# Fitting a minibinder to a Robinsoniella immunoglobulin-like domain

Let's begin with the surface our binder covers: a short helical stretch, a set of beta strands and the loops around them. It belongs to a bacterial spore germination immunoglobulin-like domain-containing protein from Robinsoniella.

Here is the target: MIRIRQAWKNKLLLAASAMCMLAGGFYTGLGIYTAWYPSELPLVRDNTARERENDRKEEQNSLLADAMQYINIESVIYFQNPDDKGTIRLANDSRNRFCIKGSILSDRDGSVLYESDGIDPGFYIDSVYLNTKLEPGVYPCTVLIQFYQTEDDRYIGETARKAVVIIER

And here is our starting binder, 66 residues long: DEEEELEEYEELAERLTEEAEEEGVESISDEDFARLAELSRRFGKFPLLPDKSDGEQHWVIAAPPR

Computed backbone of the complex, before any changes:
């Protein structure tokens, strides 16, 4: 069963806020509501992302073009050593309509090896440092891409692709 | 119900992924693409569809507008 996690979390927060309003009085709802919502809004944009020159294009008018989000993700992420940057090529095509976050998750234990901030359409991150030092080796991973509405940073959903992180030395 | 829709989603995602691999994402009907987008948004998981239009492999997802 796949659930929209944001929607369930919002429903629980709204219910708790309503109970607090009943107990605390009519005008405290905005204050209580604000205290209950996660502090991760708005989505912070990644300051390491770079804009691609002259890459923006007009949106297509067909239903297919309107509904399409274009994703380019490396399946092999190579690091010469754990202290260097590796090439990830995490790009959000200028034709896209969603902001994205990209993460690299270890298949072994689910730990987060890398997580970007928000990347708007037309921007990309070419290379990154990992969040942790890994011994040399080959690490089966999953690249998780999360989609957010660009206008209000609302979470939309996610997709994933298998990958391999290689630490040479 | 939710269980039936999940089964429809999984079957549709598998079929359209195979269609995209064999014939390209452009071969998918507008109706199928819109339904996949609707179900993907409802369940919060968007299957990657291979896009082979330029001879390099890229991916797309089916997502509803706005």

Every structure and every verdict on binding you meet here is computed, and none is measured. A script chooses the edits, and each design is built on and compared with the best so far, which I call the current lead.

## Design 1: D30N+F43H

Both edits fall in the binder's second helix, where neither D30 nor F43 holds a steady contact with the target. The predicted interaction suffers badly, and the variant cannot be placed reliably. The contacts don't explain this, though losing a charge or a greasy ring might unsettle the binder's own fold.

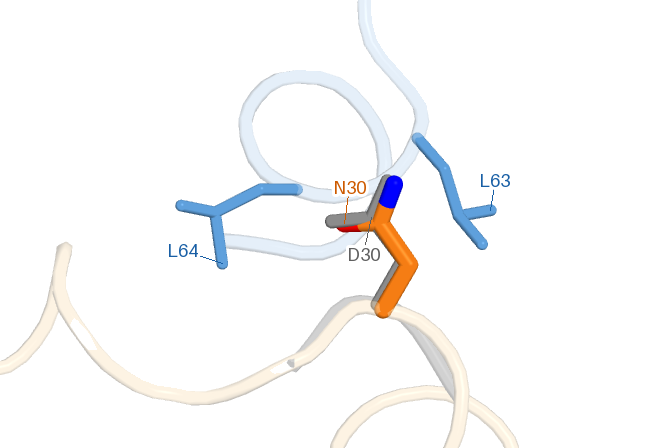
D30N, overlaid on the earlier pose near target L63 and L64, with the old side chain gray, the new one orange and target residues blue. Throughout, dashed lines are the polar contacts of just the one model drawn; the text goes by what most predictions agree on, which may be fewer bonds.

## Design 2: A63P+P64R

We move to the binder's tail. A63 makes a backbone hydrogen bond with target A67 and rests against target F98, which binder P64 only grazes.

Introduced into the current lead, the pair produces a loss in predicted binding. The pose shifts, the bond to A67 disappears, and R64 merely brushes target R97. Proline has no backbone NH to donate, which may explain the missing bond.

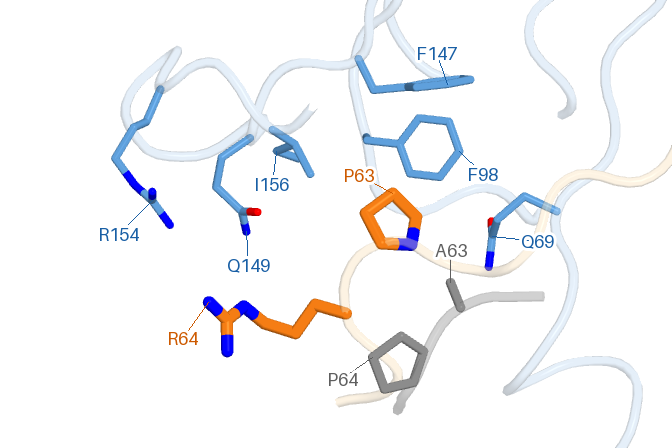
A63P+P64R, with target residues including Q69, F98 and F147.

## Design 3: D30W+A63F

Now aromatic rings replace binder D30, which has no steady partner, and binder A63, which sits against target A67 and F98. This likely makes a far looser binder than the current lead. No dependable pose emerges. Phenylalanine may crowd the spot where alanine fits, but the tryptophan could also be responsible.

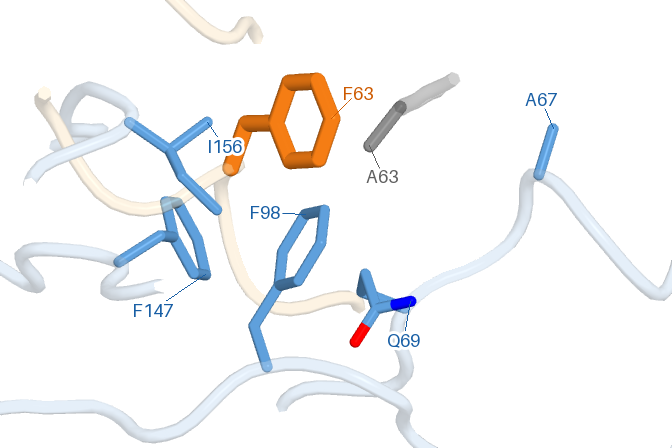
A63F, overlaid on the earlier pose beside target A67, Q69 and F98.

## Design 4: E26D+I61K

Binder E26 is a loop residue with no steady target contact. I61, in the binder's strand, pairs its backbone with target Q69 and leans on Q69 and F147.

Predicted affinity turns out much lower, and the binding arrangement becomes uncertain. I suspect the lysine, since pressing a charge against a nonpolar ring would mean giving up favorable contact with water.

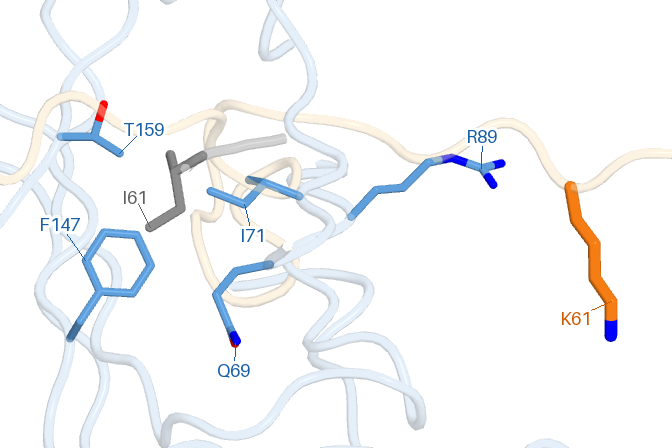
I61K, overlaid on the earlier pose near target Q69, I71 and F147.

## Design 5: G44P+P47V

In the loop after the binder's second helix, G44 forms a backbone hydrogen bond with target E158, and P47 lightly touches target T159. With these edits introduced, the modelled affinity falls steeply, and no trustworthy pose remains. Moving a proline changes which shapes a loop can take, so the backbone may no longer line up with E158.

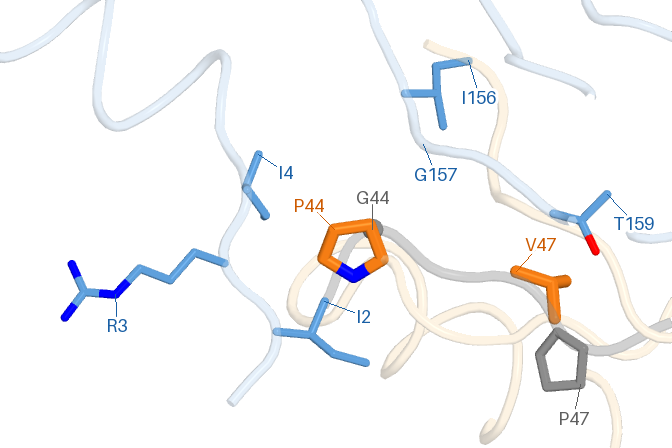
G44P+P47V, overlaid on the earlier pose near target I156, G157 and T159.

## Design 6: A62Y+A63N

Binder A62 ends the strand and just reaches target A67, while A63 bonds to that residue's backbone and touches target F98. The computed interaction suffers.

Y62 does settle against target A67 and M68, and N63 keeps the backbone bond and adds one to target R97. But the pose shifts, the F98 contact goes, and binder F33 loses A67. The new contacts apparently don't repay what they displace.

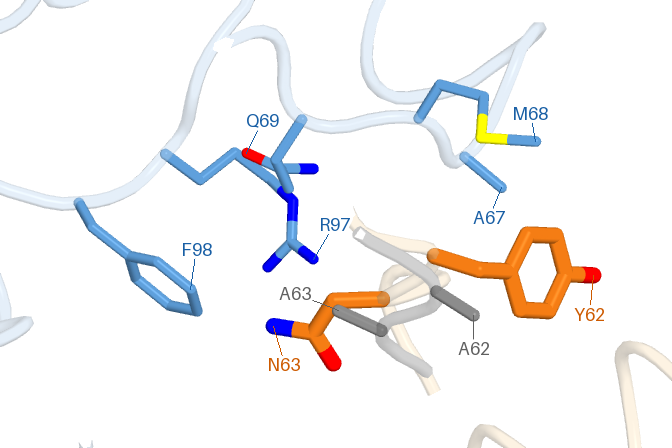
A62Y+A63N, with target A67, M68, R97 and F98.

## Design 7: A34L+Q57D

Binder A34 lies in the second helix and Q57 just before the strand, both without steady target contacts. Together these edits produce a large gain in predicted binding.

In a shifted pose, L34 reaches target L63. D57 makes a backbone hydrogen bond with target I73 and lies against E74, despite their matching charges. Binder R41 also gains a hydrogen bond to target Q149. Added hydrophobic contact and longer strand pairing plausibly both help, though we can't divide the credit. This becomes the current lead.

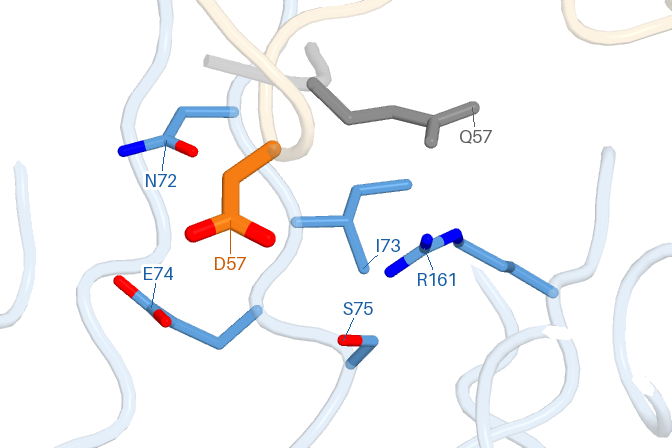
Q57D, with target N72, I73, E74 and R161.

## Design 8: F33L+K45R

Binder F33 now spans L64, A67 and M68 on the target, while the binder's loop residue K45 skims target E158. The edits likely make a looser binder.

The pose moves, L33 retains only L64, and R45 makes just glancing contacts. The binder's tail also loses hydrogen bonds to target Q69 and Q149. Leucine is probably too small to cover the patch that the ring covers.

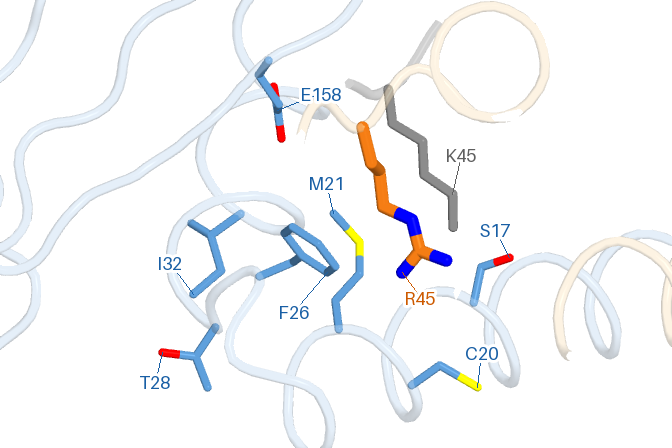
K45R, with target residues including S17, M21 and E158.

## Design 9: L34I+K45M

Here we change binder L34, which touches target L63, along with K45 at the fringe of target E158. Predicted affinity turns out lower.

Yet I34 touches both L63 and target L64, and M45 lies against E158, so the contacts don't account for the decline. Perhaps beta-branched isoleucine suits the helix less well, or the lysine's charge is missed.

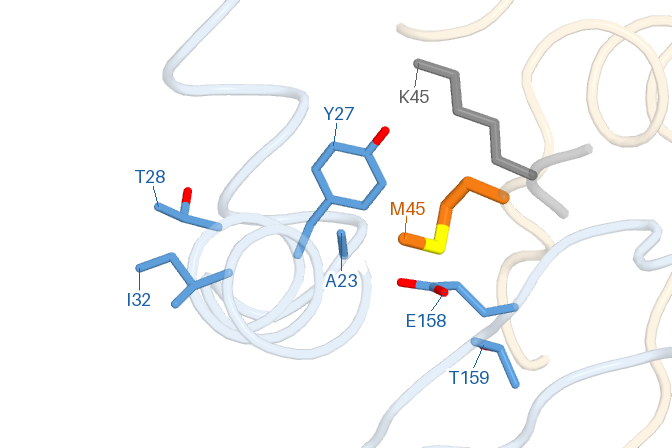
K45M, with target residues including T28, E158 and T159.

## Design 10: D51E+A62W

Both original residues make only faint contact, the binder's loop residue D51 with target Y70 and its strand residue A62 with target A67. With the pair introduced, computed affinity falls sharply, and the pose is no longer credible. Recalling the tyrosine in design 6, I suspect position 62 accommodates rings poorly, though neither ring is tested alone.

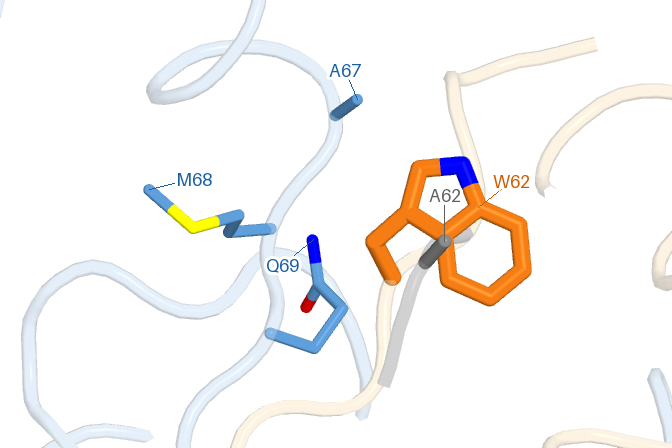
A62W, with target A67, M68 and Q69.

## Design 11: R41F+K45R

R41, on the binder's second helix, hydrogen bonds to target Q149, rests on I156 and sits near the like-charged R154. Binder K45 again just grazes target E158.

The predicted interaction is essentially unaffected. F41 keeps the I156 contact, R45 stays peripheral, and the tail trades some contacts for others. Losing a hydrogen bond may be offset by relieving repulsion. The tolerance of K45R here also points toward F33L as the trouble in design 8. We keep the current lead.

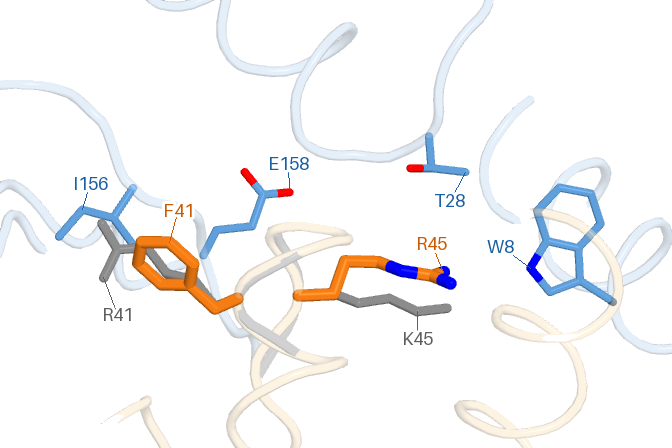
R41F+K45R, with target residues including I156 and E158.

## Design 12: D54R+I61V

Binder D54 is a loop residue without a steady partner, and I61 holds its strand position against target Q69 and F147. Introduced into the current lead, these edits produce a gain in predicted binding.

V61 keeps the backbone bond to Q69 and the contact with F147, but no longer leans on Q69. R54 ends up near target R95, another positive charge, so the contacts offer no obvious explanation. Valine does suit strands, and unlike the earlier lysine it keeps this site nonpolar. Both edits carry forward.

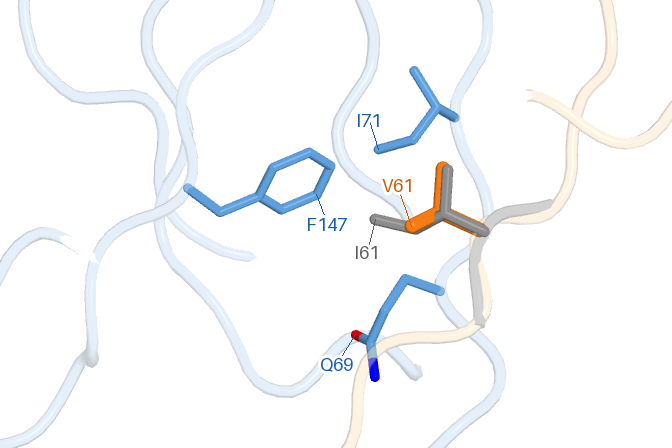
I61V, with target Q69, I71 and F147.

## Design 13: K45E+L48D

Two acids enter the binder's long loop. They replace K45, at the edge of target E158, and L48, which nestles among target I73, T159 and R161.

This likely makes a much looser binder, and it has no convincing pose. E45 may repel E158, while D48 removes a hydrophobic side chain that a nearby arginine perhaps cannot make up for.

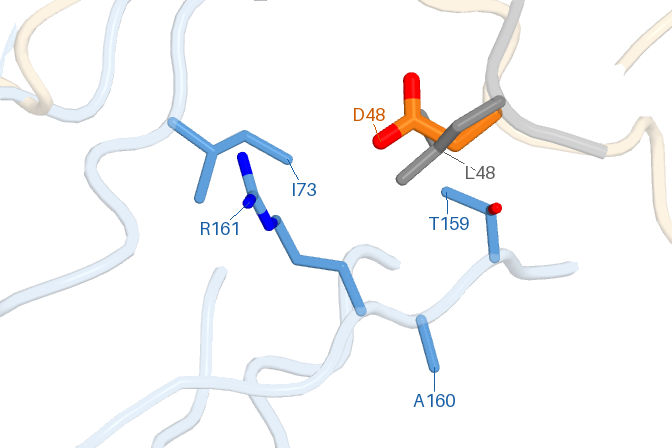
L48D, overlaid on the earlier pose near target I73, T159 and R161.

## Design 14: S29D+W59F

Binder S29, just before the second helix, has no steady target contact. W59, in the binder's strand, pairs its backbone with target I71 and lies against I73 and R161.

Predicted affinity turns out higher. F59 keeps the backbone bond and R161 but lets go of I73, and D29 still has no steady partner. The smaller ring may fit more comfortably, or aspartate may stabilize the start of the helix; the contacts don't settle it. This is now the current lead.

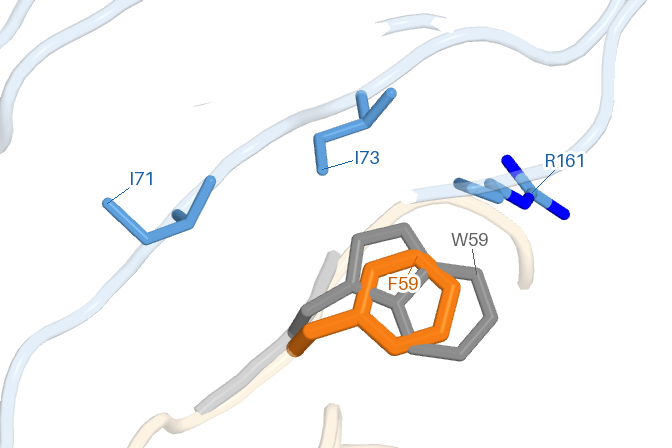
W59F, with target I71, I73 and R161.

## Design 15: R41Y+G44K

We return to binder R41, beside target Q149, R154 and I156, and binder G44, with its backbone bond to target E158. With these edits introduced, the modelled affinity holds about steady.

Y41 stays on I156 and hydrogen bonds to R154 instead of Q149. K44 preserves the bond to E158, suggesting that this position needs a suitable backbone more than it needs glycine. The current lead stays.

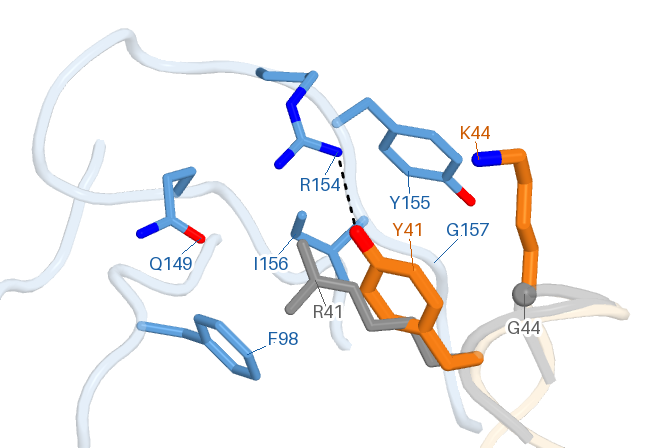
R41Y+G44K, with target residues including Q149, R154 and I156.

## Design 16: V60A+A63N

Binder V60 lies against target M68 and Y70. Binder A63 makes backbone hydrogen bonds to target A67 and Q69 and touches F98.

The predicted interaction suffers greatly. The binder adopts a different pose, with A60 bonding to the backbone of target E158 and N63 brushing target K57. Since N63 keeps its bond to A67 in design 6, shrinking V60 may be what frees the strand here.

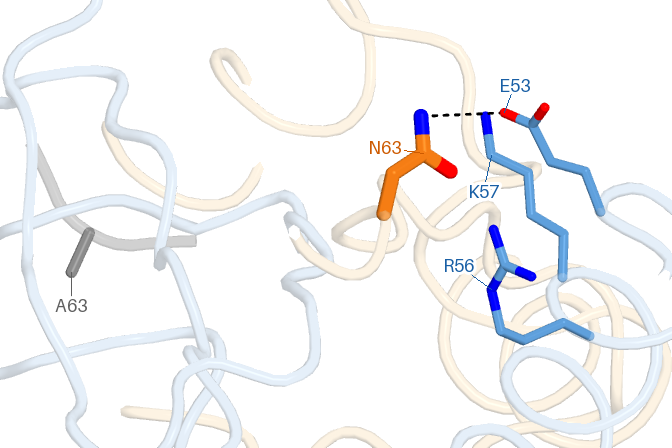
V60A+A63N, showing position 63 in the new pose near target E53, R56 and K57.

## What this target wants

The best overall is design 14, which carries S29D+A34L+D54R+Q57D+W59F+I61V. It is predicted to bind far better than the start, with a confidently modelled interface.

Its sequence is: DEEEELEEYEELAERLTEEAEEEGVESIDDEDFLRLAELSRRFGKFPLLPDKSRGEDHFVVAAPPR

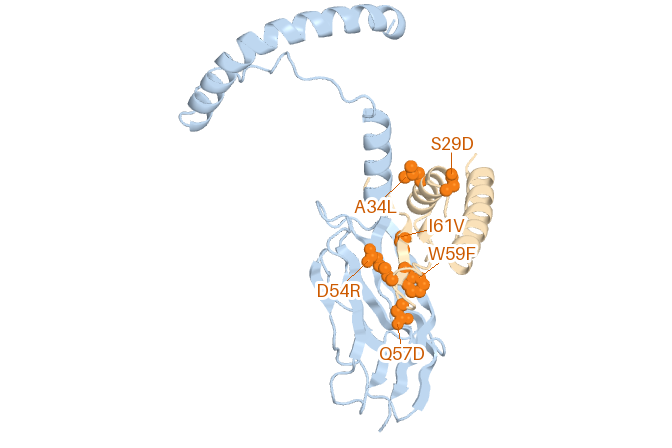
The final complex, with the target pale blue, the binder pale orange and side chains that differ from the start as orange spheres.

Because the edits come in pairs, take each preference as an inference. The predictions favor a backbone that pairs along target I73, I71, Q69 and A67 through binder positions 57, 59, 61 and 63. On that backbone they favor aspartate at 57, which finally forms a salt bridge with target R161, phenylalanine at 59, valines at 60 and 61, and small alanines at 62 and 63.

They also favor hydrophobic cover from binder F33 and L34 over target L63, L64, A67 and M68. In the loop, binder residues 44 and 46 bond to the backbone of target E158, while F46, never edited, covers target F147 and I156, and L48 covers I73 and T159. Binder position 41 accepts arginine or an aromatic ring against I156.

What the predictions discourage is charge at binder positions 48 and 61, proline at 44 or 63, bulk at 62 or 63, and smaller side chains at 33 or 60. Be cautious, too, about replacing binder D30, which ends up against target L64: both designs that change it fare far worse.